# Mutating an antibody Fv against a PAS domain protein

The target was the PAS domain S-box-containing protein of Catenuloplanes indicus.

Target sequence: MAAAVMLPAGLSGADAETWLHEAPFGLLAQDDAADPRFVYANRTAQWLFGYDREEFTGLPSRLSAAAADRTARAEFLESVRRNGFVRGYRGLRVTREGRPFWTEDVTVWNLEAGQAALIPRWTDA

Starting heavy (HC) and light (LC) chains, each numbered sequentially: VH: QVQLQQPGAELVKPGASVKLSCKASGYTFETNYINWVKQRPGQGLEWIGNIFAFKGRTHYNEKFKNKATLTVDTSSSTAYMQLSSLTSDDSAVYYCANLGREPAYWGQGTLVTVSA VL: DIVMTQAAPSVPVTPGESVSISCRSSKSLDLSDPFNFLYWFLQRPGQSPQLLIYRVSNRASGVPDRFSGSGSGTAFTLRISRVEAEDVGVYYCLQGSRKSGTFGAGTKLELK

Predicted starting complex, target first:
Amino acid sequence: MAAAVMLPAGLSGADAETWLHEAPFGLLAQDDAADPRFVYANRTAQWLFGYDREEFTGLPSRLSAAAADRTARAEFLESVRRNGFVRGYRGLRVTREGRPFWTEDVTVWNLEAGQAALIPRWTDA
Amino acid sequence: QVQLQQPGAELVKPGASVKLSCKASGYTFETNYINWVKQRPGQGLEWIGNIFAFKGRTHYNEKFKNKATLTVDTSSSTAYMQLSSLTSDDSAVYYCANLGREPAYWGQGTLVTVSA
Amino acid sequence: DIVMTQAAPSVPVTPGESVSISCRSSKSLDLSDPFNFLYWFLQRPGQSPQLLIYRVSNRASGVPDRFSGSGSGTAFTLRISRVEAEDVGVYYCLQGSRKSGTFGAGTKLELK
């Protein structure tokens, strides 16, 4: 339920998928491999991190975090694994071109086989 | 410190192939493109193509699509360009560069001389 | 395919003068897209190109503030105020995206 996004009324199925893909917030998902890899990024996440869909798919998700933040990120994701979801997360991220930025007020939750993140805000680092 | 290491020179015969290397260090190789650039003596720069290191996805200048083949080895952080069916028109300096980021670094270039 | 034109093949200059080097694209460049870029490079004799300006107007680290870039759409300019002897070389513009790249033909800066 933490993954529930308030959809416009009357959306379902393919329309809901399109709305989430085009939403003004970032939406990401990763698998549950030992070194988790991205399996989905919506258009806003692609723009925000500077990867297109093909580049994002299969990318180790740790590479989207600034090197200094990777340990803190790993601890955070483990707490999500235990608790099911966490809200209000702030993480230092890096774009494909190497520019650092903050993701703000992030919600991360467990999927059947992985985790997803919703990024409503970001600020310059 | 970011570095792109290239061998200094290659002497090759017409009709042969050569595989040029570009070893990267000092940055996250997997999430970046390596670009290849040709410069004939006394002439300008020509973009050959690029490769996204993680996926090996390539894009080529149409002029070079039947001349150059780009590959990577992510385990050694090395990009390669193979030039085939060499002629004297292929004699040039060939640079690798990690364009599309700041700062953008260039290798020192490999001088390829095609001579009978 | 985008063609980049640097109309002047060379520009003579006296040390201390200011100079502008132009680069025009055959199509308008959408530089609001982070995957598209417009760079300026300097190549001194016998050296690899050196990044001066990235994304139209941002100076690369270590580049003196007498270098500046500007422009939008199809017209881009590199300005060098108070030219010094070390500024001699060939200046190239480059436009690119993740799928493509095109250099201008270069503009050689020469001391009079």
């Amino acid at each position: 339920m933490a993954a529930a996004v308030m959809l416009p009324a009357g959306l379902s199925g393919a329309d809901a998928e399109t709305w989430l893909h085009e939403a003004p917030f970032g939406l990401l998902a990763q698998d549950d491999a030992a070194d988790p890899r991205f399996v989905y990024a919506n258009r806003t996440a692609q723009w925000l991190f500077g990867y297109d869909r093909e580049e994002f798919t299969g990318l180790p998700s740790r590479l989207s975090a600034a090197a200094a933040d990777r340990t803190a990120r790993a601890e955070f994701l483990e707490s999500v694994r235990r608790n099911g979801f966490v809200r209000g997360y702030r993480g230092l991220r890096v774009t494909r071109e190497g520019r650092p930025f903050w993701t703000e007020d992030v919600t991360v939750w467990n999927l059947e086989a992985g985790q997803a993140a919703l990024i409503p805000r970001w600020t310059d680092a | 410190q970011v570095q792109l290491q290239q061998p200094g020179a290659e002497l090759v015969k017409p009709g042969a192939s050569v595989k040029l290397s570009c070893k990267a260090s000092g940055y996250t190789f997997e999430t970046n493109y390596i670009n290849w650039v040709k410069q004939r003596p006394g002439q300008g720069l020509e973009w050959i193509g690029n490769i996204f290191a993680f996926k090996g996805r390539t894009h080529y200048n149409e002029k070079f699509k039947n001349k150059a083949t780009l590959t990577v080895d992510t385990s050694s952080s090395t990009a390669y360009m193979q030039l085939s069916s060499l002629t004297s028109d292929d004699s040039a300096v060939y640079y690798c560069a990690n364009l599309g980021r700041e700062p953008a670094y260039w290798g020192q270039g490999t001088l390829v001389t095609v001579s009978a | 395919d985008i063609v980049m034109t640097q109309a002047a093949p060379s520009v003579p200059v006296t040390p201390g003068e200011s100079v502008s080097i132009s680069c025009r694209s055959s199509k308008s460049l959408d530089l609001s897209d982070p995957f598209n870029f417009l760079y300026w490079f300097l190549q001194r004799p016998g050296q690899s190109p050196q990044l001066l300006i990235y994304r139209v107007s941002n100076r690369a680290s270590g580049v003196p503030d007498r270098f500046s870039g500007s422009g939008s759409g199809t017209a881009f300019t590199l300005r060098i105020s108070r030219v010094e002897a070390e500024d001699v070389g060939v200046y190239y513009c480059l436009q690119g995206s993740r799928k493509s790249g095109t250099f201008g033909a270069g503009t050689k800066l020469e001391l009079k």

All structures and binding outcomes here were computed, and none was tested by experiment.

Round 1. Given HC Lys55Ser/LC Pro34Ile, the model expected weaker binding than for the starting Fv, which remained the working design. HC Lys55, in CDR-H2, had hydrogen-bonded to the backbone of target Thr57, and LC Pro34, in CDR-L1, had rested against target Trp47. Serine has much less reach than lysine, and isoleucine frees a backbone that proline constrains. The variant could not be placed reliably, and either change may have been responsible.

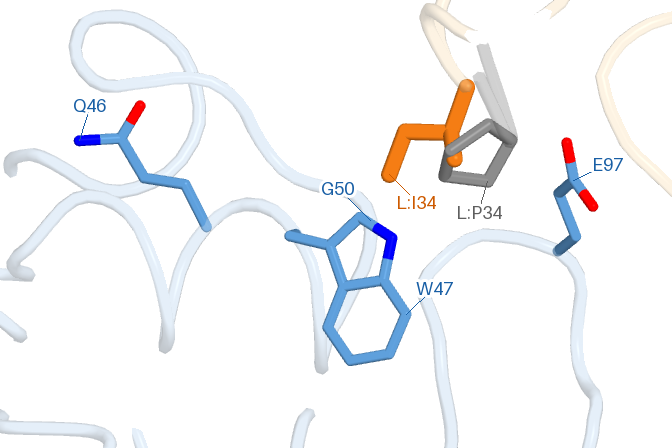
LC Pro34Ile near target Gln46, Trp47, Gly50 and Glu97, with the old side chain gray, the new one orange and target residues blue. Here and below, any dashes link polar atoms that lie close in one sampled model; the text counts only contacts that most of the models share.

Round 2. Predicted binding strength for the HC Thr31Ala/Asn32Thr variant was far lower than for the working design. In CDR-H1, Thr31 had packed against target Tyr51 and Leu63, while Asn32 only grazed target Arg96. Trimming threonine to alanine may have loosened that packing, but no dependable complex emerged, and the two effects could not be separated.

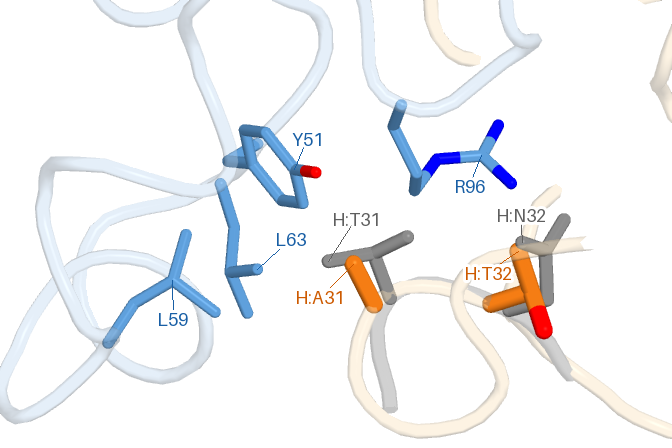
HC Thr31Ala/Asn32Thr with target Tyr51, Leu59, Leu63 and Arg96.

Round 3. The binder bearing HC Phe54Trp was predicted to underperform the working design. Phe54, in CDR-H2, had lain across the target loop of Gly58, Leu59 and Pro60, where glycine lets a flat ring approach the backbone closely. Tryptophan left the binding mode uncertain, which suggested that ring size and shape mattered as well as aromatic character.

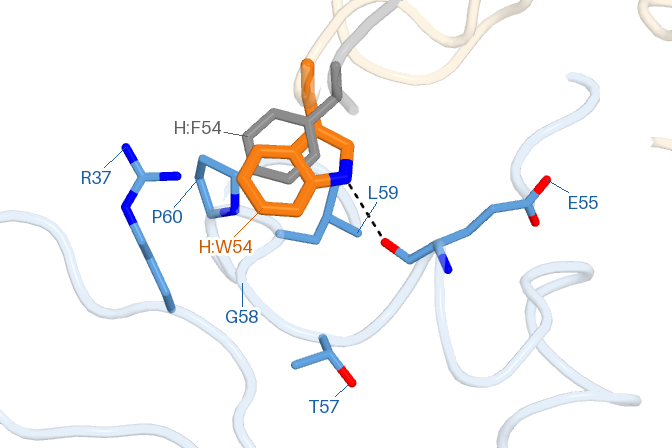
HC Phe54Trp beside target Arg37, Glu55 and the Thr57 to Pro60 loop.

Round 4. With HC Thr31Trp, the model expected greatly diminished binding and found no convincing orientation for the Fv. This mutation isolated position 31. The space that threonine occupied beside target Tyr51 and Leu63 was probably too tight for an indole ring.

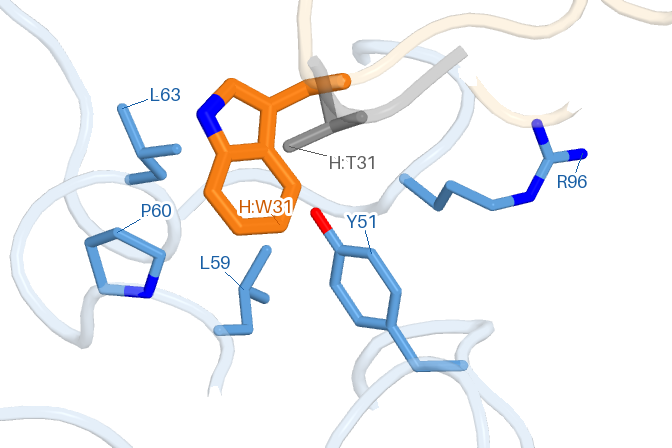
HC Thr31Trp, overlaid on the earlier design's pose, with target Tyr51, Leu59, Pro60, Leu63 and Arg96.

Round 5. Modelled binding for the HC Phe52Trp/LC Pro34Glu variant was weaker than for the working design. HC Phe52, in CDR-H2, had packed against target Tyr51 and Glu55. A larger ring might have crowded them, while glutamate replaced the nonpolar proline beside target Trp47 with a charge. Without a trustworthy structure, neither explanation could be preferred.

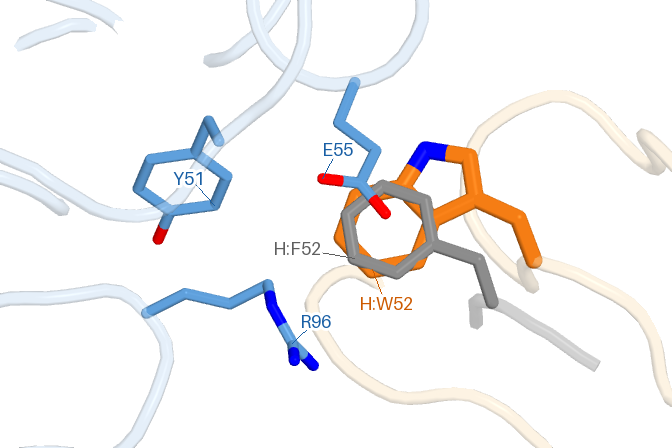
HC Phe52Trp with target Tyr51, Glu55 and Arg96.

Round 6. The binder bearing HC Phe54Gly/LC Phe35Ile fell far below the working design in predicted binding, and its placement was unresolved. Glycine left no side chain to cover target Gly58 to Pro60, a plausible cost. Isoleucine also replaced the CDR-L1 ring that had touched target Gly50 and Tyr51, however, so the decline could not be assigned to one site.

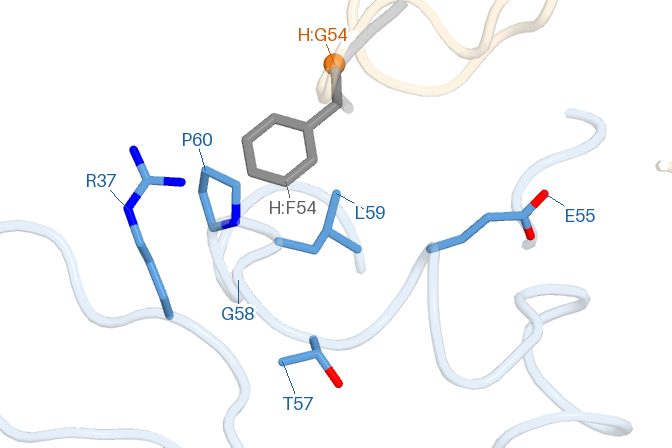
HC Phe54Gly beside target Arg37, Glu55 and Thr57 to Pro60.

Round 7. Given HC Thr31Ile/LC Arg98His, the model expected much poorer binding. LC Arg98, in CDR-L3, had formed salt bridges with target Asp52 and Glu55 and a hydrogen bond to the Gly50 backbone, despite lying near the positively charged target Arg96. Histidine, shorter and mostly neutral, was unlikely to reproduce this network, and isoleucine removed the hydroxyl at HC 31. No reliable complex was available to distinguish these effects.

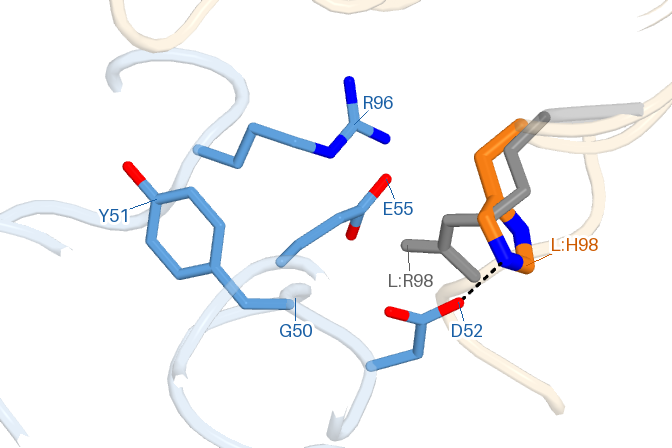
LC Arg98His with target Gly50, Tyr51, Asp52, Glu55 and Arg96.

Round 8. Computed binding strength for the HC Arg101Phe/LC Arg98Lys variant was far lower than for the working design, with no well-defined pose. HC Arg101, in CDR-H3, had only brushed target Glu97. Lysine kept the charge at LC 98 but lacked the broad guanidinium group that can engage several partners at once. Charge alone may have been insufficient, although the new phenylalanine could also have been responsible.

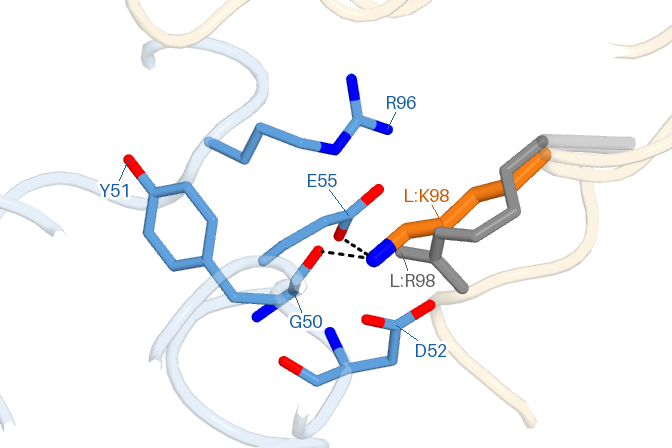
LC Arg98Lys with target Gly50, Tyr51, Asp52, Glu55 and Arg96.

Round 9. The binder bearing HC Pro103Phe was predicted to outperform the working design and replaced it. Proline had made no lasting contact from this CDR-H3 position, whereas phenylalanine packed against target Glu97, whose side chain is nonpolar apart from its tip. Elsewhere, HC Thr31 and Asn32 gained hydrogen bonds to the backbone of target Arg96, and Thr31 also packed against that residue. The ring apparently helped seat the heavy chain on this target loop.

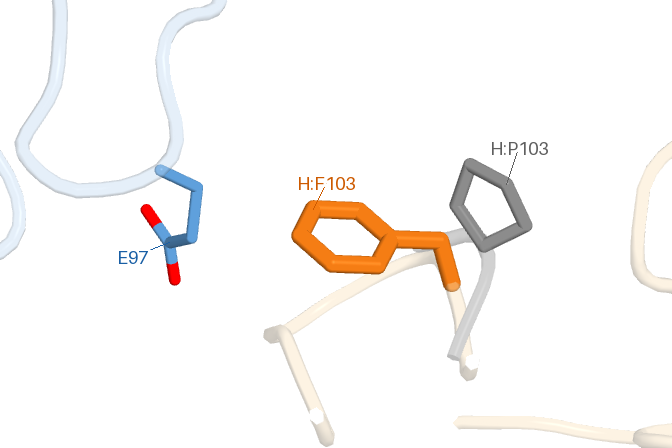
HC Pro103Phe near target Glu97, with the old binder overlaid on the new pose.

Round 10. Given HC Ile34Met/LC Phe35Asn, the model expected improved binding, and both mutations entered the working design. Neither residue at HC 34, in CDR-H1, steadily touched the target. LC Phe35 had packed against target Gln46, Gly50, Tyr51 and Asp52, and asparagine gave up these contacts. LC Pro34 and HC Arg101 also lost their hold on target Trp47, and Arg101 lost a salt bridge it had acquired with target Glu97. HC Lys55 gained a hydrogen bond to the backbone of target Glu54, but the contacts did not readily explain the improvement.

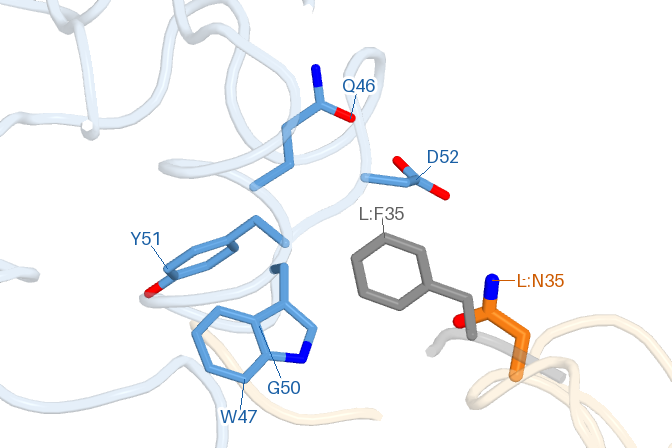
LC Phe35Asn with target Gln46, Trp47, Gly50, Tyr51 and Asp52.

Round 11. Predicted binding for the HC Tyr33Thr/Arg57Thr variant was far weaker than for the working design. Tyr33, in CDR-H1, had hydrogen-bonded to target Glu55 and packed against both it and Arg96. Arg57, in CDR-H2, had formed salt bridges with target Asp52, Glu54 and Glu55. The short, neutral threonines probably served this acidic patch poorly, though the variant had no credible pose and the contribution of each remained unknown.

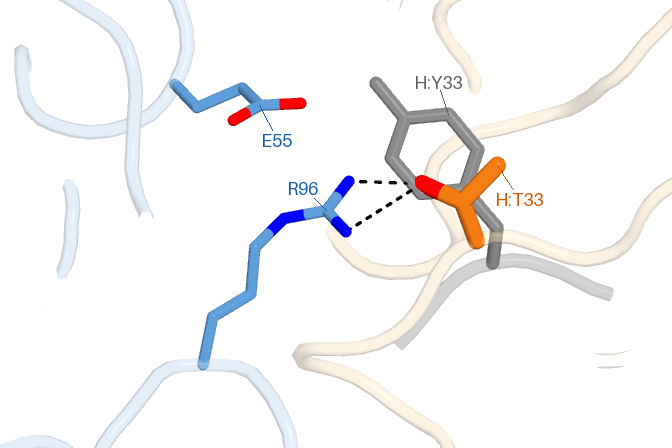
HC Tyr33Thr with target Glu55 and Arg96.

Round 12. The binder bearing HC Phe103Arg underperformed the working design in the prediction. Although opposite in charge to target Glu97, arginine formed no salt bridge with it and instead hydrogen-bonded to its backbone. The packing supplied by phenylalanine was lost and appeared to have been worth more than this polar contact.

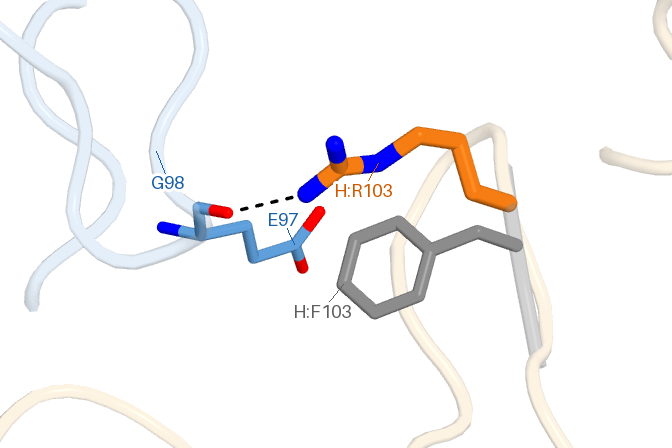
HC Phe103Arg with target Glu97 and Gly98.

Round 13. With HC Arg101Thr/Glu102Asp, the model expected stronger binding, and this variant became the working design. Thr101 retained the main-chain hydrogen bond that arginine had made to target Glu97 and added another through its hydroxyl. Glu102 had made no steady contact, whereas Asp102 brought a negative charge close to Glu97. The new hydrogen bond may have outweighed that repulsion, but neither mutation was tested alone.

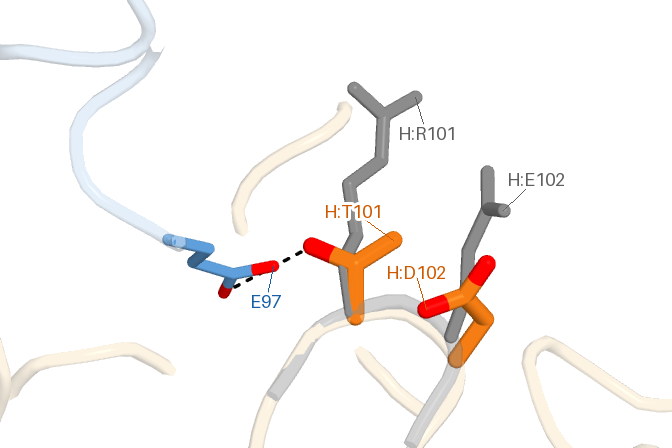
HC Arg101Thr/Glu102Asp near target Glu97.

Round 14. Modelled binding strength for the HC Phe54Asn/LC Arg98Tyr variant was far below that of the working design, and its binding mode was unclear. Asparagine offered little nonpolar surface to target Gly58 to Pro60. Tyrosine could not replace the salt bridge from LC Arg98 to target Glu55, and the hydrogen bond to the Gly50 backbone was also at risk. Either change could have contributed.

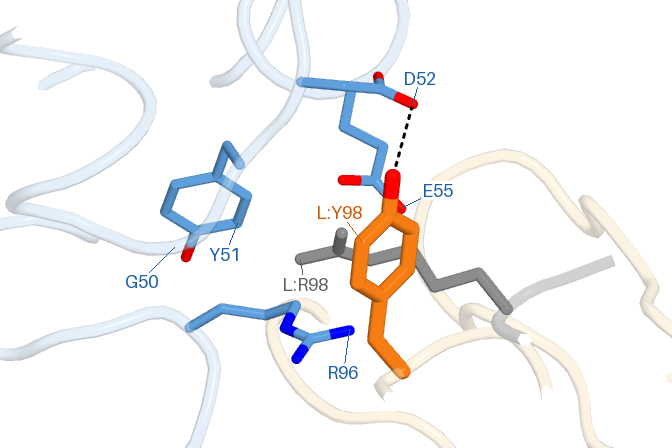
LC Arg98Tyr with target Gly50, Tyr51, Asp52, Glu55 and Arg96.

Round 15. The binder bearing HC Gly100Tyr/Phe103Asp was predicted to bind less well than the working design. Tyr100 packed against target Glu97, which glycine had scarcely reached, but Asp103 made no steady contact there. HC Asn32 gained a hydrogen bond to target Arg96, while HC Phe52 stopped packing against it. A ring at position 100 seemingly did not compensate for losing the one at 103.

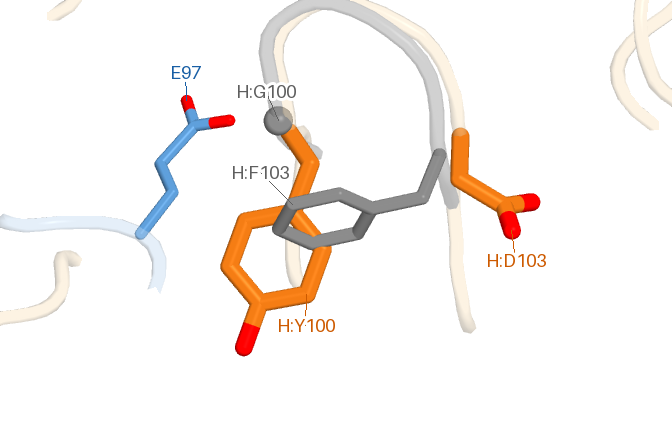
HC Gly100Tyr/Phe103Asp near target Glu97.

The best design overall came from round 13 and carried HC Ile34Met/Arg101Thr/Glu102Asp/Pro103Phe and LC Phe35Asn. Its predicted binding was far better than that of the starting Fv, with moderate confidence in the modelled interface.

Final sequences: VH: QVQLQQPGAELVKPGASVKLSCKASGYTFETNYMNWVKQRPGQGLEWIGNIFAFKGRTHYNEKFKNKATLTVDTSSSTAYMQLSSLTSDDSAVYYCANLGTDFAYWGQGTLVTVSA VL: DIVMTQAAPSVPVTPGESVSISCRSSKSLDLSDPNNFLYWFLQRPGQSPQLLIYRVSNRASGVPDRFSGSGSGTAFTLRISRVEAEDVGVYYCLQGSRKSGTFGAGTKLELK

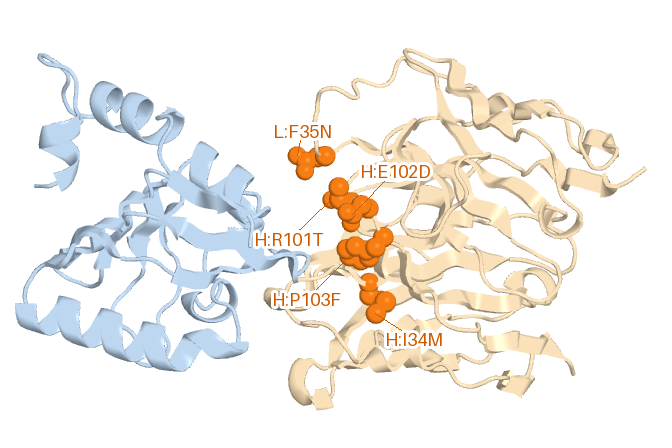
The final complex, with the target pale blue, the binder pale orange and side chains that differ from the start as orange spheres.

The predictions favored a binder that engaged three parts of this target. At the acidic helix containing Glu54 and Glu55 and its flanking loops, they favored long, positive side chains: HC Arg57 and LC Lys99 paired with Glu54, LC Arg98 paired with Glu55, and HC Lys55 bonded to the backbone. Aromatic residues supported these, with HC Tyr33 and Phe52 packing against target Glu55 and Arg96. Over the target loop from Gly58 to Pro60, they favored phenylalanine at HC 54. At target Arg96 and Glu97, they favored small hydrogen-bonding residues at HC 31, 32 and 101, with phenylalanine at HC 103. Packing by the CDR-L1 residues LC 34 and 35 appeared dispensable.

The clearest changes to avoid, each tested alone, were tryptophan at HC 31 or 54 and arginine in place of HC Phe103. The predictions also disfavored replacing LC Arg98 or HC Tyr33, Phe52, Lys55 and Arg57, although that evidence came only from paired mutations.